A loop proline stood out in the site on the target, a flavin reductase family protein from Komagataeibacter rhaeticus: several side chains of the starting nanobody (VHH) gathered around its ring. All structures and binding outcomes described here were computed, and none was measured at the bench.

Target sequence: MDKSFREAMSRLASGVCIVATDGVAGRAGATLTSVTSVTDSPGTVLLCLNRNSMSLPAILGNGVLSINILAQTHRPISDCFASPIRHEEKFRNGIWTFSTGRCPALEGSLATLQCSIASSVESGSHTVMFCTVNEIDLHDAPAQPLIYFSRGYVNNQPQT

Starting nanobody: QVQLVESGGGLVQAGGSLRLSCAASGYIDGDYYFGWFRQAPGKEREGVAAMFLDSGYLLYADSVKGRFTISRDKGKNTVYLQMDSLKPEDTATYYCAAIDLFGRSGGDEHWGQGTQVTVSS

Modelled complex:
Amino acid sequence: MDKSFREAMSRLASGVCIVATDGVAGRAGATLTSVTSVTDSPGTVLLCLNRNSMSLPAILGNGVLSINILAQTHRPISDCFASPIRHEEKFRNGIWTFSTGRCPALEGSLATLQCSIASSVESGSHTVMFCTVNEIDLHDAPAQPLIYFSRGYVNNQPQT
Amino acid sequence: QVQLVESGGGLVQAGGSLRLSCAASGYIDGDYYFGWFRQAPGKEREGVAAMFLDSGYLLYADSVKGRFTISRDKGKNTVYLQMDSLKPEDTATYYCAAIDLFGRSGGDEHWGQGTQVTVSS
């Protein structure tokens, strides 16, 4: 089951995001591909994090997060935020905006969503978080999305 | 199933070098990165270096940057950690691991048994 399930999921092309938080519980961030739109009434997304994620305690403790939808130019930053290095070291990679009352925002993201956690559910190894979207920043300049498919990042080549 | 076995640990004087090896049996392709981790007595395990197979990207903790180098011999299915300019604070048990990337492998982690590195002054 596990091997077949992973193979099936590897065939689902997914946009790459970095979730970030800041506040009394600290600053943290993690790369993931589990962000999904739920409804726009009000704007709601969900995302899934491993219960052992180094970012989860800060995210839950702060109760807020940003979702940064990555561009292809963020490929090195994506790997950085997936790695086991300390959060303060991670945020020295990429250009981040740190504003009072907001979670960190990555420059050049296709969009940045500022969210509050509305509820969470444990499911096996993961915590599923339903997040209310409070603010949206859209990047106006043309950019290609960072996509993960079939165990690798997708090249930015036109489809035939 | 992936099986990881570390070797190359030992006692070395400060300023010396060691090369750790992590031999992998089974298939390691997919949504994993390789990491080297260490744990000193009474301290939490910390990430030291990571290798991302698809991108070829290499990452190092600040505490070892410029002194440690992660590399791979694809033909032998082995990952290495070259440790130069060793300091007493590098004394720890070192582990290699294949770690779930982005949560796409169900949070799976495959760990070696660890190898001891002791750096004497």

Numbering ran sequentially along each chain, without an antibody scheme. The proline was target P84, met by binder Y33 in CDR1, F37 in the framework and A50 in CDR2. Other CDR2 residues lay against target D79, C80, A82 and S83, while CDR3 reached target R6, T31, T33, Y148 and Y153. Each round began from the working design, the best so far, and substitutions were carried forward only where noted.

Round 1 tried F102W in CDR3, where the phenylalanine had rested against target T31, T33, A82, Y148 and Y153. The variant seemed, in the prediction, to bind less strongly than the working design. Tryptophan found no stable contact, and binder D31 lost its hydrogen bond to target Y148. The larger double ring probably did not fit the space between the target's threonines and tyrosines.

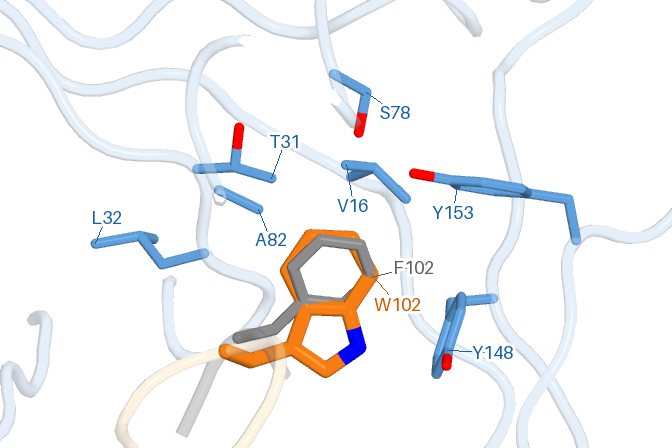
F102W, with the old side chain in gray, the new one in orange, and target residues including T31, Y148 and Y153 in blue. These views use one predicted model apiece and draw its polar contacts as dashes; a bond that most other predictions lack is treated as absent in the text.

Round 2 combined F52L in CDR2 with R104T and D108N in CDR3. F52 had covered target D79, A82 and S83. R104 had hydrogen-bonded to target T33 and the M9 backbone while leaning on Y148, and D108 had formed a salt bridge with target R6. Against the working design, the combination likely lost on predicted binding, and by a wide margin. The variant could not be placed reliably on the target, so no contacts could be read and no single substitution blamed.

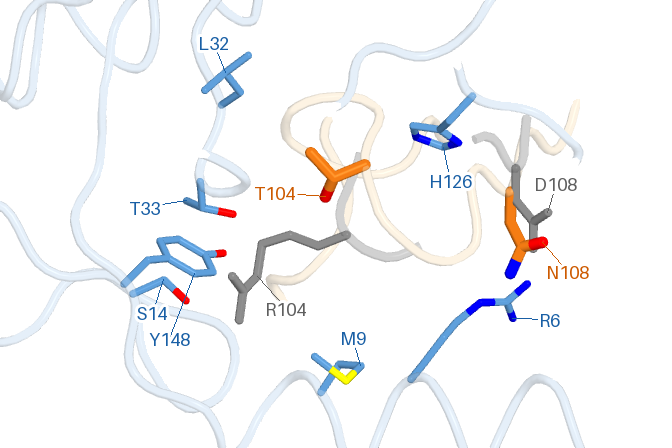
R104T and D108N near target R6, M9, T33 and Y148, with the variant laid onto the earlier design's pose.

Round 3 took R104T alone, replacing the arginine that had reached target M9, T33 and Y148. The predicted consequence for complex formation was a loss. Threonine only grazed target F5, and the hydrogen bond from binder D31 to target Y148 disappeared. The short side chain presumably could not span the distance to the arginine's partners.

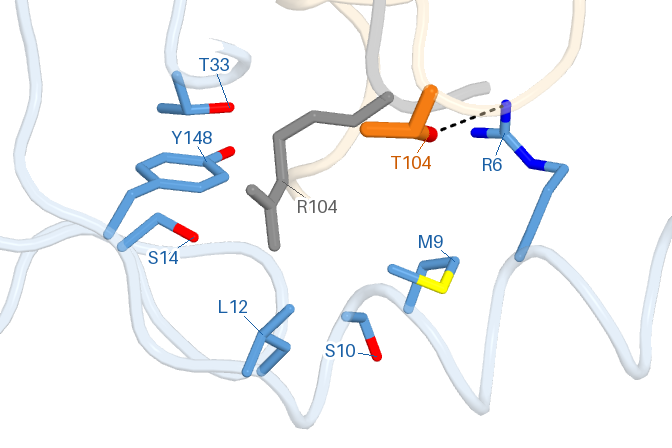
R104T with target R6, M9, T33 and Y148.

Round 4 introduced G107D at a CDR3 glycine that had only brushed target N50 and H126. Computed affinity improved over the working design, and the substitution was kept. The aspartate itself held no lasting contact. Elsewhere, binder D29 gained packing against target K3 and a salt bridge with R6, and the backbone of binder G103 bonded to target N50. Binder F102 let go of target A82, and binder R104 of target T33 and Y148. The benefit was probably indirect, perhaps through a change in how the loop sat.

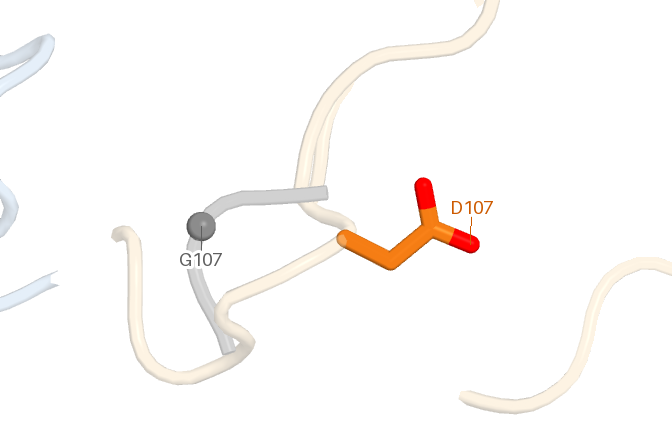
G107D, with the old binder laid onto the new pose and no target residue close enough to draw.

Round 5 made Y33F, F52Q and F102I, one in each CDR. Y33 had lain against target P84, F52 against target D79, A82 and S83, and F102 against target T31, T33, Y148 and Y153. Modelled binding appeared far weaker than that of the working design. No trustworthy arrangement of the complex emerged. Altering these aromatic residues together may have removed too much packing, but their shares could not be separated.

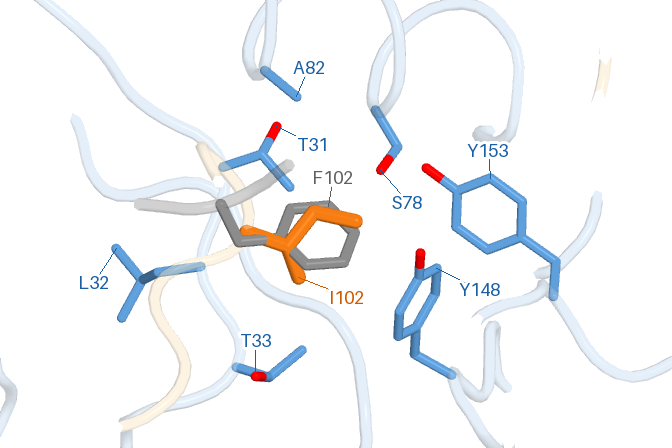
F102I with target T31, T33, Y148 and Y153.

Round 6 tested Y33V, at the CDR1 tyrosine that lay on target P84. Against the working design, it was predicted to lose heavily on binding. Valine made no steady contact, and binder S55 lost its hydrogen bond to target D79. New contacts from binder D29 and D31 to target R151 did not compensate. Aromatic rings stack well on proline, and valine was probably too short to stand in.

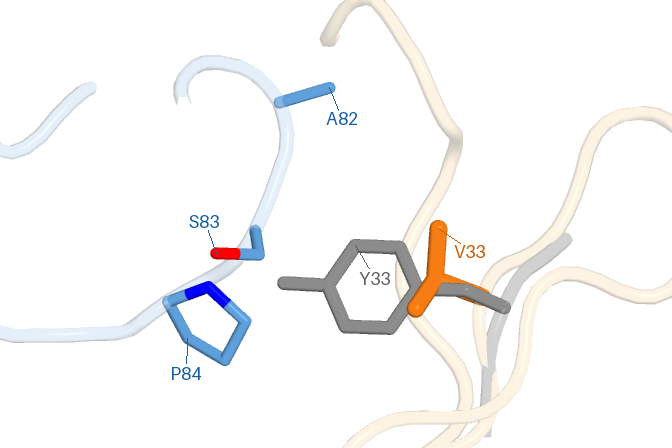
Y33V with target A82, S83 and P84.

Round 7 placed G103N in CDR3, where the glycine backbone had hydrogen-bonded to target N50 and H126. For complex formation, the computed result was a large loss. Asparagine kept the bond to H126 but merely packed against N50, and binder D108 lost a hydrogen bond to target N52. Glycine permits backbone angles that other residues resist, and this turn may have depended on them.

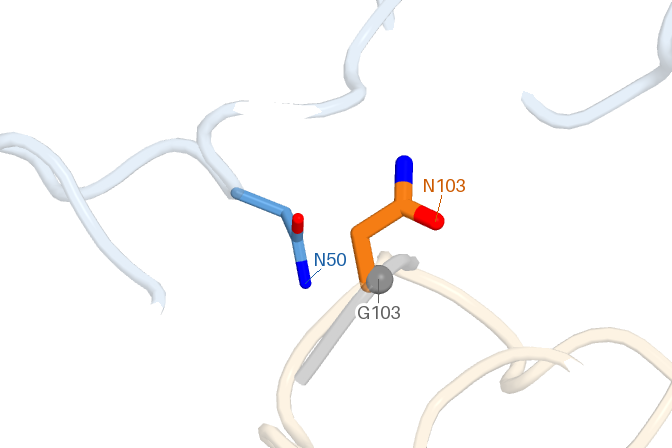
G103N beside target N50.

Round 8 joined D54S and Y57T in CDR2 with G106D in CDR3. D54 had formed a salt bridge with target R75 and a hydrogen bond to the Y153 backbone. Y57 had lain over target P76 and D79, and G106 had skimmed target S125 and H126. Predicted affinity rose above that of the working design, and all three were carried forward.

S54 now bonded to the backbone of target R151, T57 both packed and hydrogen-bonded with target D79, and D106 hardly met target S125. Binder D31 gained salt bridges with target R6 and R151, although binder L101 and F102 gave up packing on target Y148 and Y153, respectively. Better polar pairing plausibly explained the gain, but no substitution could be credited alone.

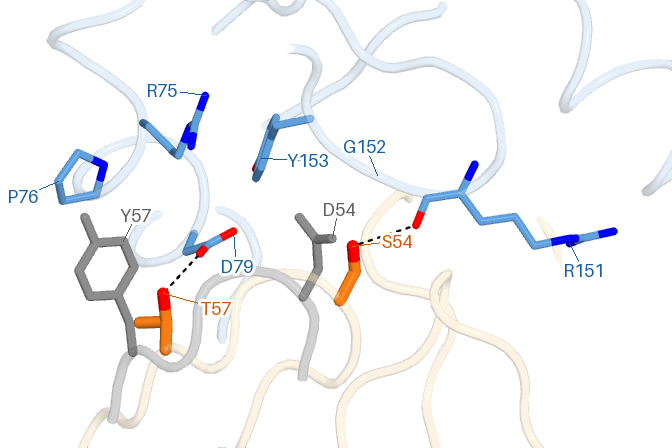
D54S and Y57T with target R75, D79, R151 and Y153.

Round 9 put Y33N in place of the ring that rested on target P84. It seemed from the prediction that the variant bound much less strongly than the working design. Asparagine had no persistent target contact, and the backbone bond from binder G103 to target N50 was lost. As with valine, a smaller side chain apparently could not cover the proline.

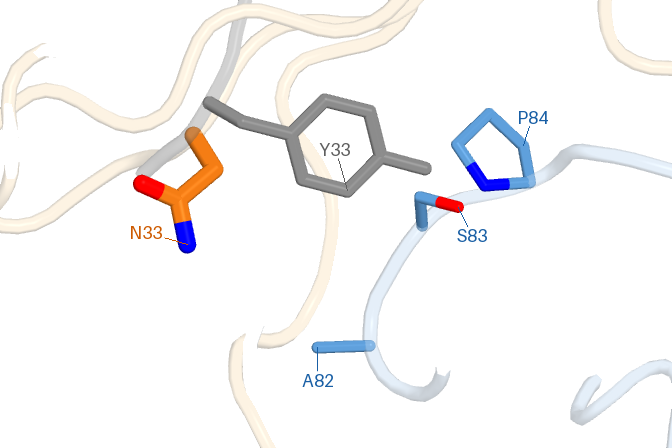
Y33N with target A82, S83 and P84.

Round 10 tried F102Q, at a ring that by then sat against target T31, L32, T33 and Y148. Compared with the working design, it likely lost on modelled binding. Glutamine packed against target L49 instead, and binder G103 no longer bonded to target N50, though binder D108 gained a salt bridge with target R6. A flexible amide was probably a poor replacement for a flat, nonpolar face.

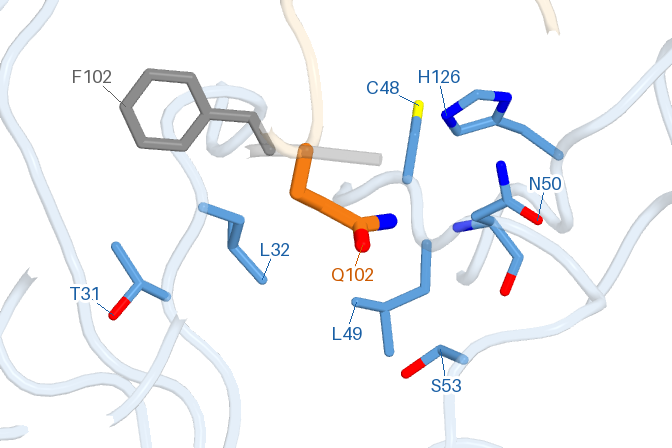
F102Q with target T31, L32, L49 and N50.

Round 11 made F102V at the same contact with target T31, L32, T33 and Y148. The expected effect on complex formation was a large loss. Valine still reached T31, T33 and Y148, but the nanobody shifted, and binder D29 and D31 lost their salt bridges with target R6. Seating a shorter side chain may have pulled CDR1 away from its partners, despite new contacts elsewhere in CDR3.

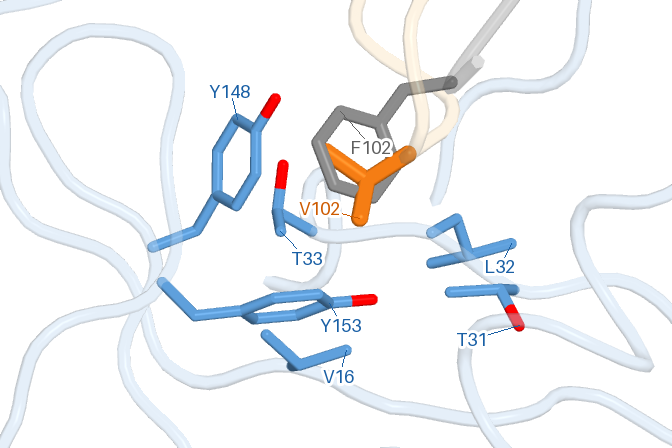
F102V with target T31, L32, T33 and Y148.

Round 12 tested G103P, at the glycine whose backbone bonded to target N50 and H126. Computed affinity declined steeply from the working design. Like asparagine, proline retained the H126 bond and traded the N50 bond for packing. Binder D29 and D31 also lost their salt bridges with target R6. Proline restricts the backbone and lacks an amide hydrogen, so the result supported the inference that this turn needed glycine's freedom.

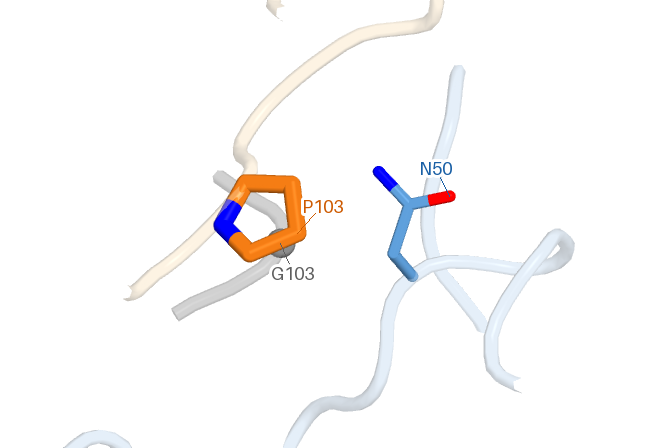
G103P beside target N50.

Round 13 combined G30L in CDR1 with F102N and R104S in CDR3. G30 had been at the fringe of target Y148 and R151, F102 had pressed on target T31, L32, T33 and Y148, and R104 had sat near the like charge of target R6. The variant appeared to bind less strongly than the working design in the model. L30 remained marginal, N102 only grazed target H126, and S104 scarcely reached R6. Lost aromatic packing may have outweighed any relief of charge repulsion, though the effects were not isolated.

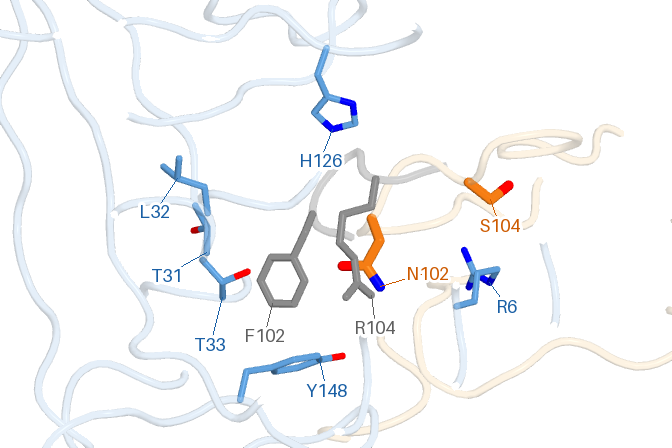
F102N and R104S with target R6, T33, H126 and Y148.

Round 14 introduced Y33E at the contact with target P84. Against the working design, the prediction was a heavy loss of binding. Glutamate made only glancing contact with target A82, S83 and P84, and hydrogen bonds from binder D31 to target Y148 and binder G103 to target N50 disappeared. A carboxylate probably had little to gain on this uncharged patch and offered no ring for the proline.

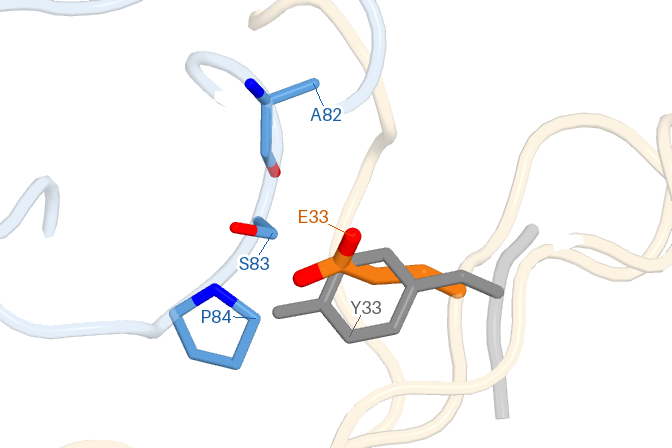
Y33E with target A82, S83 and P84.

Round 15 brought together D31T, Y33F and F102L. In CDR1, D31 had formed salt bridges with target R6 and R151 and a hydrogen bond with Y148, while Y33 had covered target P84. F102 had met target T31, L32, T33 and Y148. The modelled consequence for the complex was a large loss. The nanobody moved, T31 had no steady partner, L102 kept only Y148, and binder D29 lost its salt bridges to both target arginines. F33 still lay on P84, which pointed toward the other two substitutions without clearing Y33F.

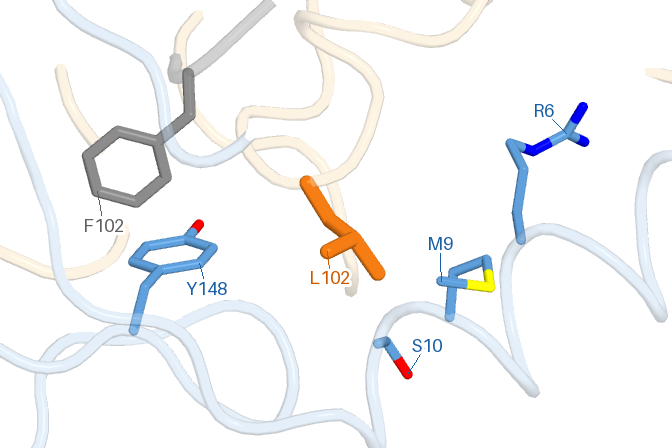
F102L near target R6, M9, S10 and Y148, with the old binder laid onto the new pose.

Round 16 tried L101R in CDR3, where leucine had only lightly touched target A82 and Y148. Predicted affinity improved over the working design, and the substitution was kept. Arginine formed a salt bridge with target D79, packed against A82 and Y148, and hydrogen-bonded to Y153, while binder D31 lost its salt bridge with target R151. The long side chain probably suited this spot because its stem could pack while its charged tip reached the acid.

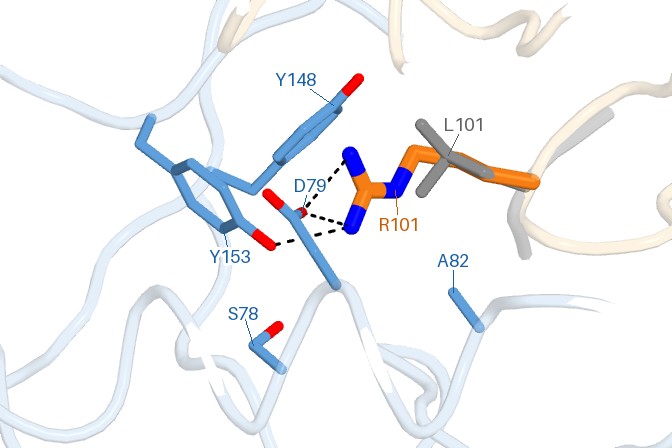
L101R with target D79, A82, Y148 and Y153.

Round 17 made A50W in CDR2, at an alanine by then in only faint contact with target P84. The variant seemed, by computation, to bind less strongly than the working design. Tryptophan packed against target P84 and I85, so the contacts did not explain the decline. Crowding of neighbouring binder residues was one possibility.

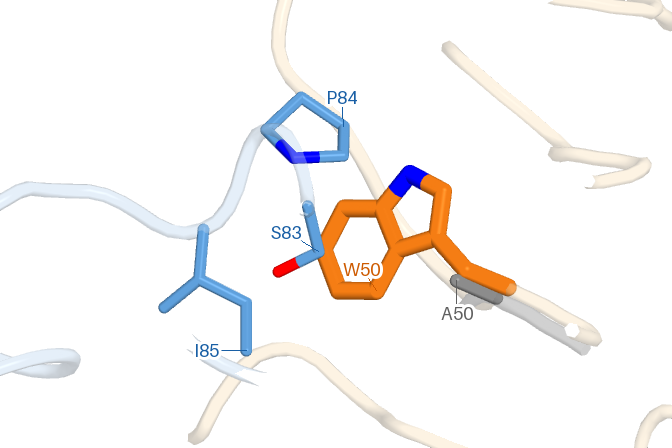
A50W with target S83, P84 and I85.

The best design overall came from round 16 and carried D54S, Y57T, L101R, G106D and G107D. It was predicted to bind far better than the starting nanobody, with a confidently modelled interface.

Final nanobody: QVQLVESGGGLVQAGGSLRLSCAASGYIDGDYYFGWFRQAPGKEREGVAAMFLSSGTLLYADSVKGRFTISRDKGKNTVYLQMDSLKPEDTATYYCAAIDRFGRSDDDEHWGQGTQVTVSS

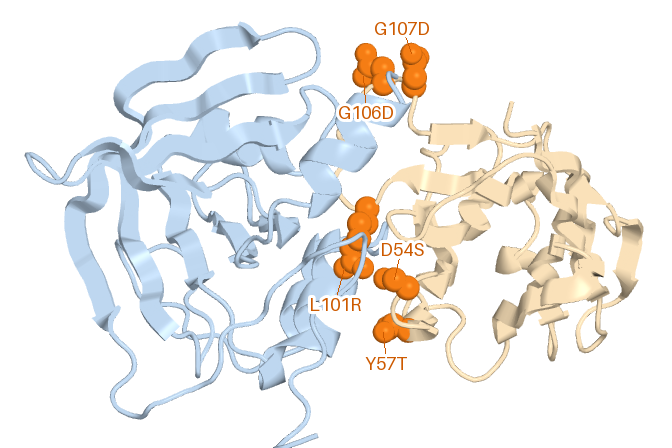
The whole final complex, with the target in pale blue, the binder in pale orange and the side chains that differ from the start as orange spheres.

Taken together, the predictions favored a binder with two aromatic anchors and a flexible turn. Tyrosine at binder position 33 covered target P84 alongside binder F37. Phenylalanine at 102 fitted against target L32, T33 and Y148, and glycine at 103 offered its backbone to target N50 and H126. Binder F52 stayed on target D79, A82 and S83, although it was never varied alone.

Around those anchors, the predictions favored complementary polar groups: arginine at binder 101 and hydroxyls at 55 and 57 facing target D79, and aspartates at binder 29 and 31 facing target R6 and R151. Aspartate at 107 helped without a steady contact, while the substitutions at 54, 57 and 106 were supported only as a set. The choices to avoid in the binder were small or acidic residues at 33, larger, smaller or polar replacements at 102, asparagine or proline at 103, tryptophan at 50 and, at least in the starting design, threonine at 104.